Substitutions in a minibinder against Massilia glutaredoxin

The starting design was a helical, 91-residue minibinder modelled against a glutaredoxin from Massilia.

Target: MRPVPAAPPASFTLYARGYCHLCDDMLAALQALETPSQPFAITVVDVDADPALGARFDELVPVLYGALDQPELCHYFLDRVAVLAYLEGQARNPVGRPEIR

Starting design: DAAKRFRERIGRAAIALVAAELRRQGRGMPIRSNRDARRAFALVSPETFARIVAAGGFSDAEAREMLIQYRHNVRQWRIREERTGLRRRDQ

Predicted complex (target, then binder):
Amino acid sequence: MRPVPAAPPASFTLYARGYCHLCDDMLAALQALETPSQPFAITVVDVDADPALGARFDELVPVLYGALDQPELCHYFLDRVAVLAYLEGQARNPVGRPEIR
Amino acid sequence: DAAKRFRERIGRAAIALVAAELRRQGRGMPIRSNRDARRAFALVSPETFARIVAAGGFSDAEAREMLIQYRHNVRQWRIREERTGLRRRDQ
């Protein structure tokens, strides 16, 4: 009998910049949702470090993604409903096979 | 990294400029939080901010970054005000 592999923790990607107050607020609000029973990872991407990201996200930051191949969860302000729905879906059906390039 | 520290240093300098300008106008306010800072930026017009930056002896790179951050902060204050107004109106 082989053990069932543990599901990976849910992952978020937050597009942000360093002088962005709404970005700080969203990160803090997102971190406040983490619990010992529902840990998750947050990757913060500095849109000013990459001209393509800067052009894409110029006036939009902060922008929060769950699965990068799905629509954004929210921007400007944390959408608690969208975030909790994503986490619930991840617990039941973790992100599939992400392609590595 | 050095670029991030530069932006953070410029952010603090820009807050100090705005706070000093508001005091000169007789409109001083305490700045004890990020919310206070965002509000203070919104109280200084773009024309006034450009003038106080030009007078401040900053390098071209520093002045450009200050103007970028100013525009961003004023926009974000406006976005937050609109959300608060919509919530109040909705109830």

Binder helix 4 supplied most of the interface. Its Q69 and H72 lay against the target loop around Y19, Q76 hydrogen-bonded to the target backbone, and I79 rested on target L22, Y76 and F77. Binder R7 formed a salt bridge with target D46, R75 with target E59, and both R38 and R80 with target D25. All structures and binding changes here were computed rather than measured.

1. Applied to the starting design, R7N with R75Q was predicted to disfavor binding. The mutant could not be placed reliably on the target. Neutral amides cannot replace the salt bridges to target D46 and E59, which may explain the loss.

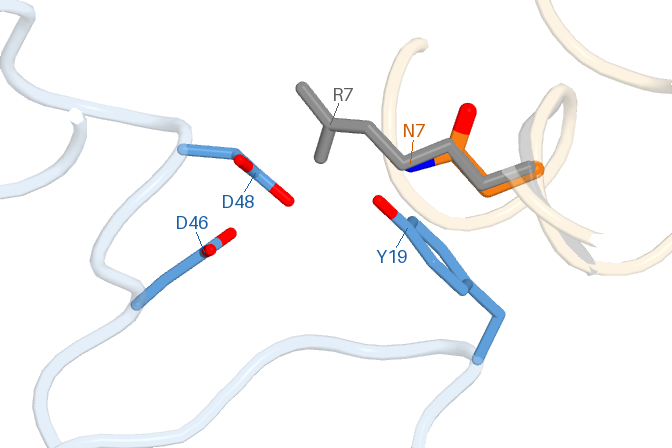
R7N overlaid on the earlier pose, with the old side chain gray, the new one orange, and target Y19, D46 and D48 blue. In every panel, a dashed line is a polar contact in that particular model; the text follows the consensus of the predictions, so the two can differ.

2. R75K with R80W was a predicted loss for binding. The arginines had paired with target E59 and D25. Lysine keeps the charge with less reach, and tryptophan trades it for bulk, but no dependable pose showed which mattered.

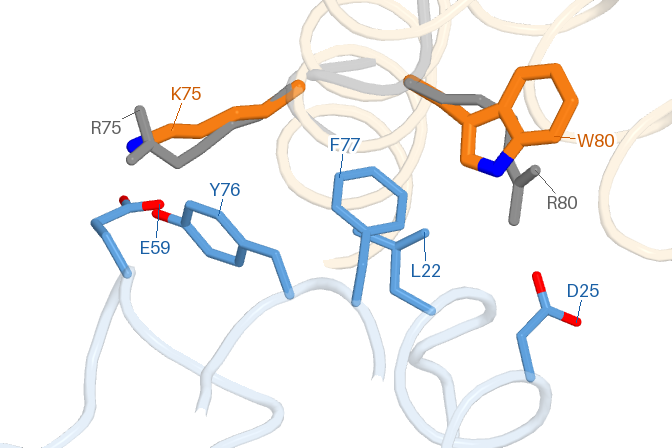
R75K and R80W overlaid on the earlier pose, near target D25, E59 and F77.

3. Between the running best and the R38K/I68W mutant, the better predicted binder was the running best. Binder R38 had engaged target H21 and D25, while I68 only grazed target Y19. The mutant's placement was uncertain, leaving the cause open.

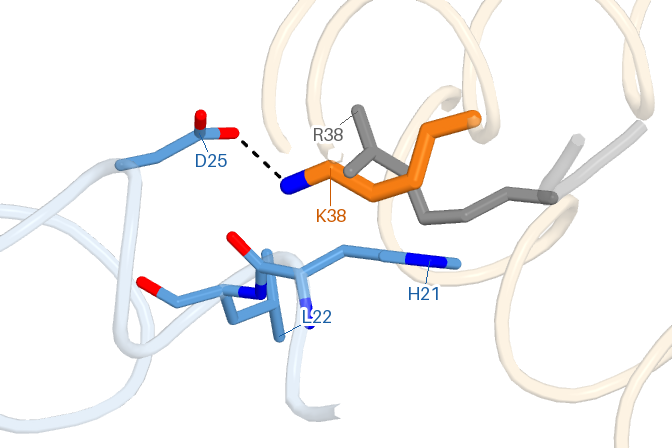
R38K beside target H21, L22 and D25.

4. Together, I68R, I79R and R80E were computed to disfavor binding. No trustworthy pose emerged. Plausibly, R79 put charge into the hydrophobic patch around target L22, while E80 repelled target D25.

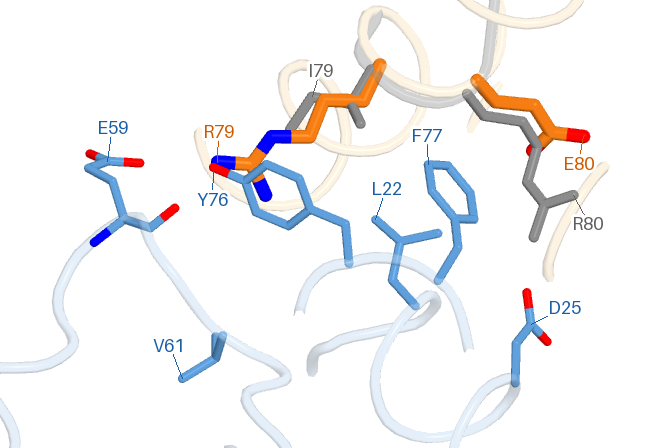
I79R and R80E overlaid on the earlier pose, near target L22, D25, Y76 and F77.

5. I68K with R80Y was a large predicted gain and became the running best. Binder K68 formed a salt bridge with target D48 despite lying near the like-charged target R17, to which binder H72 gained a hydrogen bond. Y80 gave up the bridge to target D25 and only brushed F77. The new polar contacts may explain the gain, though neither substitution was tested alone.

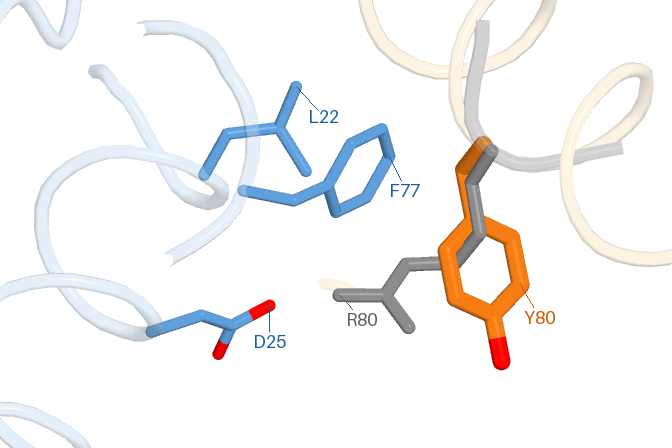
R80Y beside target L22, D25 and F77.

6. Against the Q69M/I79T/Y80F mutant, the running best was predicted to bind far better. The mutant had no reliable pose. Smaller, polar threonine may have covered target L22, Y76 and F77 poorly, though the other substitutions could have contributed.

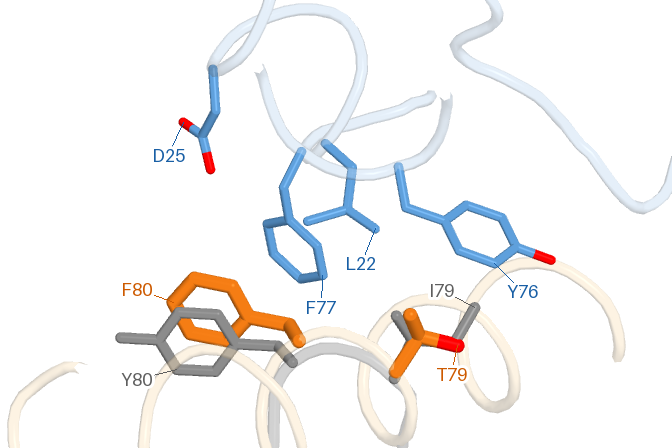
I79T and Y80F overlaid on the earlier pose, near target L22, Y76 and F77.

7. Applied together, I52L, R83H and D90R favored predicted binding and were carried forward. Binder H83 kept the contact with target F77, while positions 52 and 90 made no lasting contact. Binder R75 exchanged its salt bridge with target E59 for hydrogen bonds to that residue's backbone and target Y76. These shifts did not clearly explain the gain.

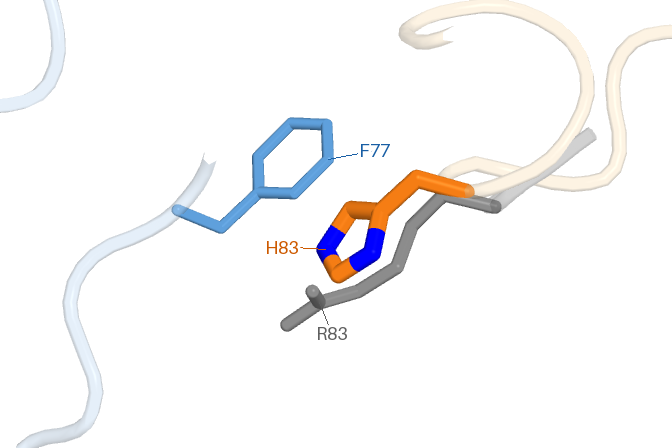
R83H beside target F77.

8. N34E with R75M was a large loss for modelled binding. Binder position 34 lost its hydrogen bond to target D24 and most of its contact with H21, perhaps because the two acids repelled. M75 still touched target E59 but lacked arginine's hydrogen bonds.

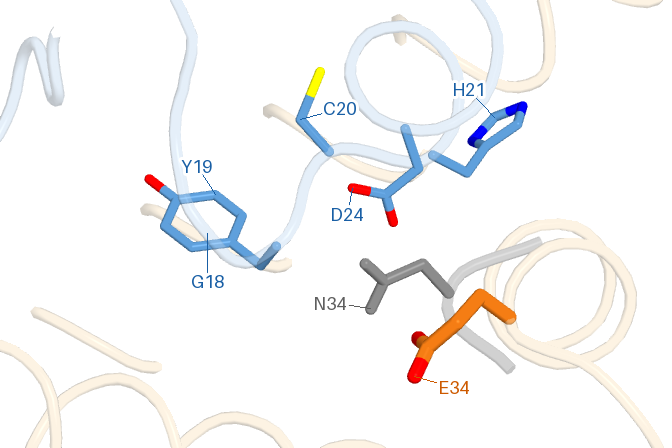
N34E beside target Y19, H21 and D24.

9. Of the running best and the H72W/R75Y mutant, the former was the far better predicted binder. Binder H72 had nestled against target R17, Y19 and C20, hydrogen-bonding to R17 and the Y19 backbone. Bulky aromatics may have disrupted this and the bonds made by binder R75, but the mutant's pose was unresolved.

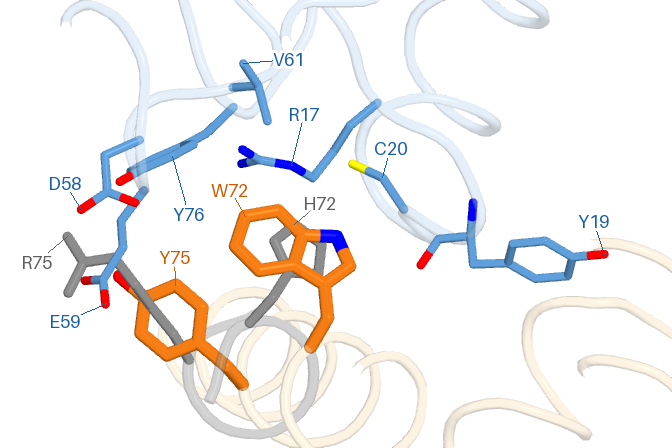
H72W and R75Y near target R17, Y19, E59 and Y76.

10. Combining H72K, Y80M and H83Y strongly disfavored computed binding. No convincing pose was found. Flexible lysine probably could not mimic the histidine ring, and the tyrosine that by then leaned on target L22 was also gone.

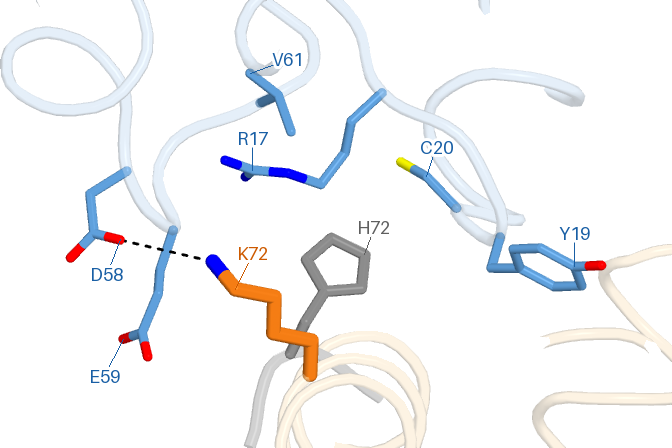
H72K near target R17, Y19 and C20.

11. R75M with I79V was a large predicted loss. Binder V79 still reached target L22, Y76 and F77, while M75 again lost the hydrogen bonds to target E59 and Y76. Both R75M mutants fared badly, which cast suspicion on methionine, although valine's smaller surface may also have counted.

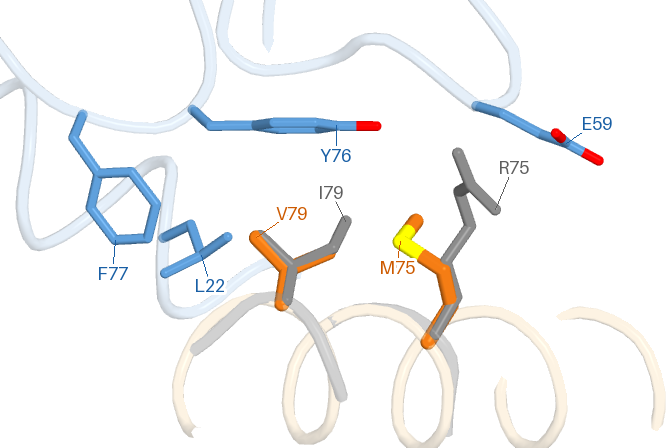
I79V and R75M near target L22, E59, Y76 and F77.

12. Compared with the H72M/Q76M mutant, the running best was expected to bind far better. Binder Q76 had hydrogen-bonded to the backbone of target L22 and V61. Methionine can reproduce neither those bonds nor histidine's, a possible reason the mutant could not be positioned with confidence.

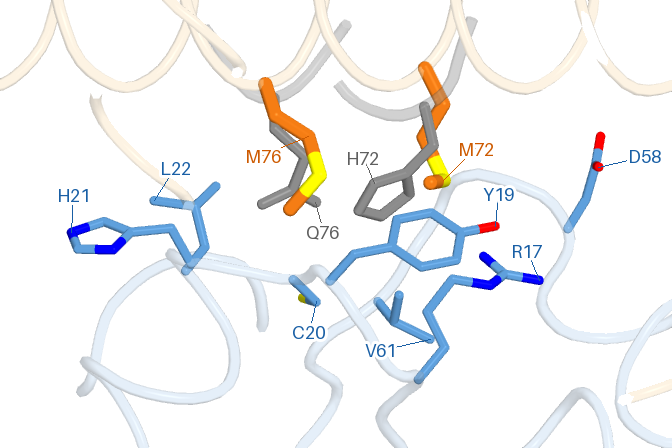
Q76M and H72M near target R17, Y19, L22 and V61.

13. Introducing Q76L and I79M was predicted to disfavor binding strongly. The pose was again doubtful. Leucine likewise removed the amide that held the target backbone, and methionine may have fitted the hydrophobic patch less well than branched isoleucine.

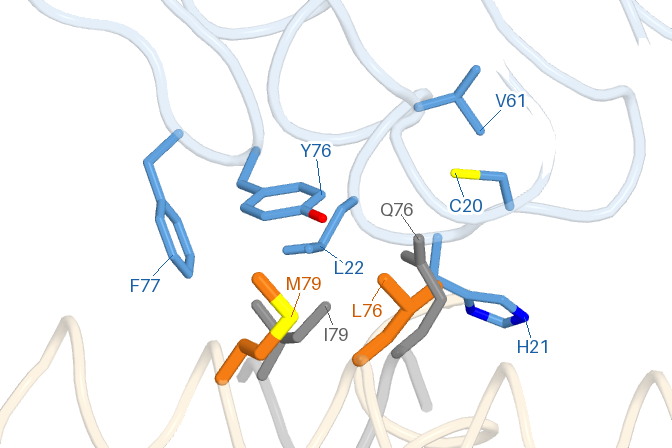
Q76L and I79M near target L22, V61, Y76 and F77.

14. H72F with I79L was a large computed loss. Binder F72 touched target E59 and V61 as well as histidine's old neighbours, but made no hydrogen bonds. L79 lost target F77, and binder K68 lost its bridge to target D48. Broader contact at position 72 apparently could not compensate.

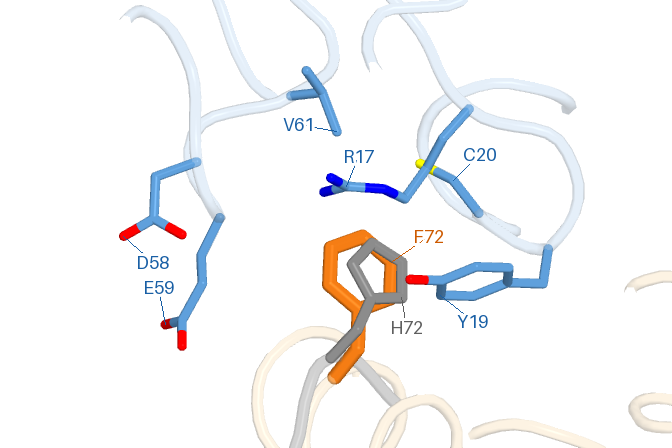
H72F near target R17, Y19, C20, E59 and V61.

15. Between the running best and the A61E/H83Y mutant, the prediction favored the running best. Binder position 61 made no stable contact either way, and tyrosine met target F77 as histidine had, so the contacts did not explain the loss.

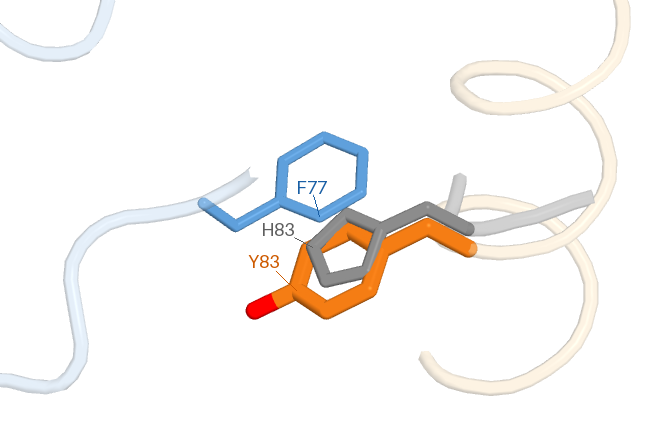
H83Y beside target F77.

16. Applied to the running best, R38N with H83R favored predicted binding, and both were kept. Binder N38 lost arginine's hydrogen bond to target H21, while R83 stayed against target F77. Binder I15 and the backbones of E8 and R12 gained contacts with target Y19. These may have outweighed losses elsewhere, including the bridge from binder R35 to target D25.

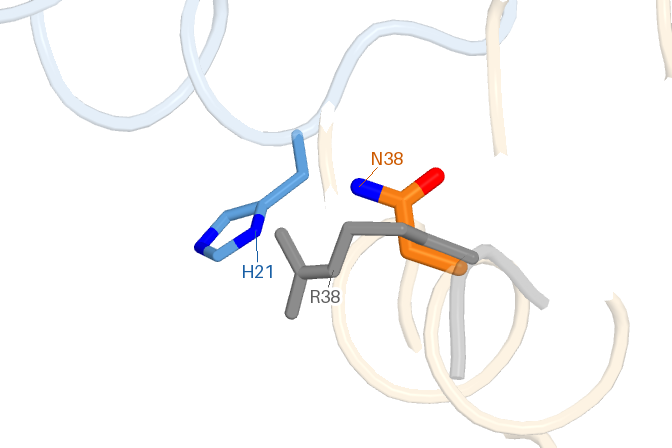
R38N beside target H21.

17. G11F with N73W was a large predicted loss. Binder F11 pressed against target Y19, but W73 lost asparagine's hydrogen bond to that residue's backbone. The backbone bonds from binder E8 and R12 to Y19 also disappeared, suggesting that the added bulk disturbed the fit.

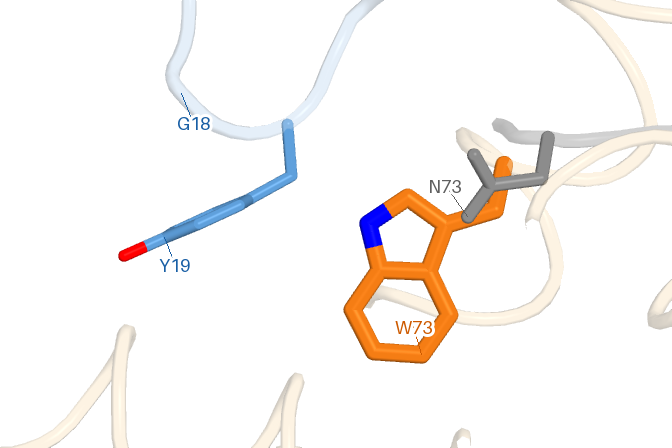
N73W beside target G18 and Y19.

18. Of the running best and the R7V/E8Y/I15E mutant, the far better modelled binder was the running best. Binder Y8 lay against target G18 and Y19, but V7 lost the bridge to target D46 and E15 scarcely reached Y19. Binder H72 and N73 also lost their bonds to the Y19 backbone, probably loosening the hold on that loop.

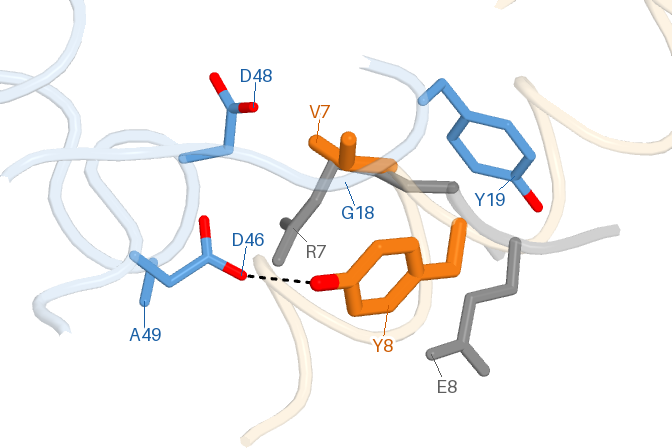
R7V and E8Y near target G18, Y19, D46 and D48.

The best design overall was mutant 16, predicted to bind far better than the start and with a confidently modelled interface. It carried R38N, I52L, I68K, R80Y and D90R, with position 83 back to arginine.

Final design: DAAKRFRERIGRAAIALVAAELRRQGRGMPIRSNRDANRAFALVSPETFARLVAAGGFSDAEAREMLKQYRHNVRQWRIYEERTGLRRRRQ

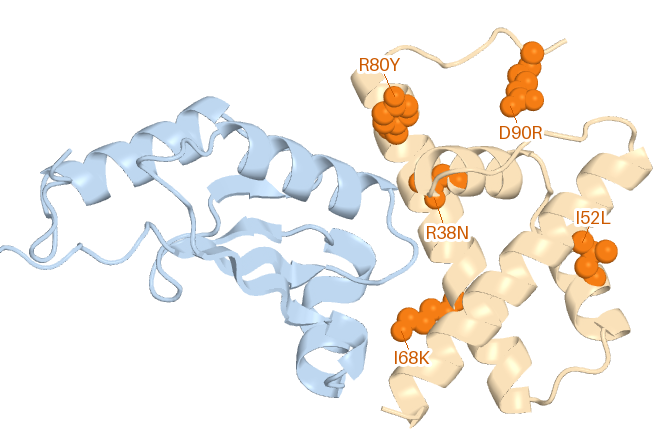
The final complex, with the target pale blue, the binder pale orange, and side chains that differ from the start as orange spheres.

The predictions favored a binder that combined well-placed hydrogen bonds with a compact hydrophobic contact, although every mutant carried several substitutions, so individual preferences remain inferences. On helix 4, that meant histidine at 72 and asparagine at 73 for the target's Y19 loop, glutamine at 76 for the backbone of target L22 and V61, and isoleucine at 79 for target L22, Y76 and F77. Binder Y80 and R83 flanked that patch, while I15 and N34 helped surround target Y19.

Around this core, they favored positive side chains facing target acids: R7 for D46, K68 for D48 and R75 for E59. Salt bridges to target D25 appeared dispensable. The predictions went against mutants that replaced binder H72, R75 or I79, even conservatively, made position 76 nonpolar, added large aromatics at 11 and 73, or put acids at 15, 34 or 80.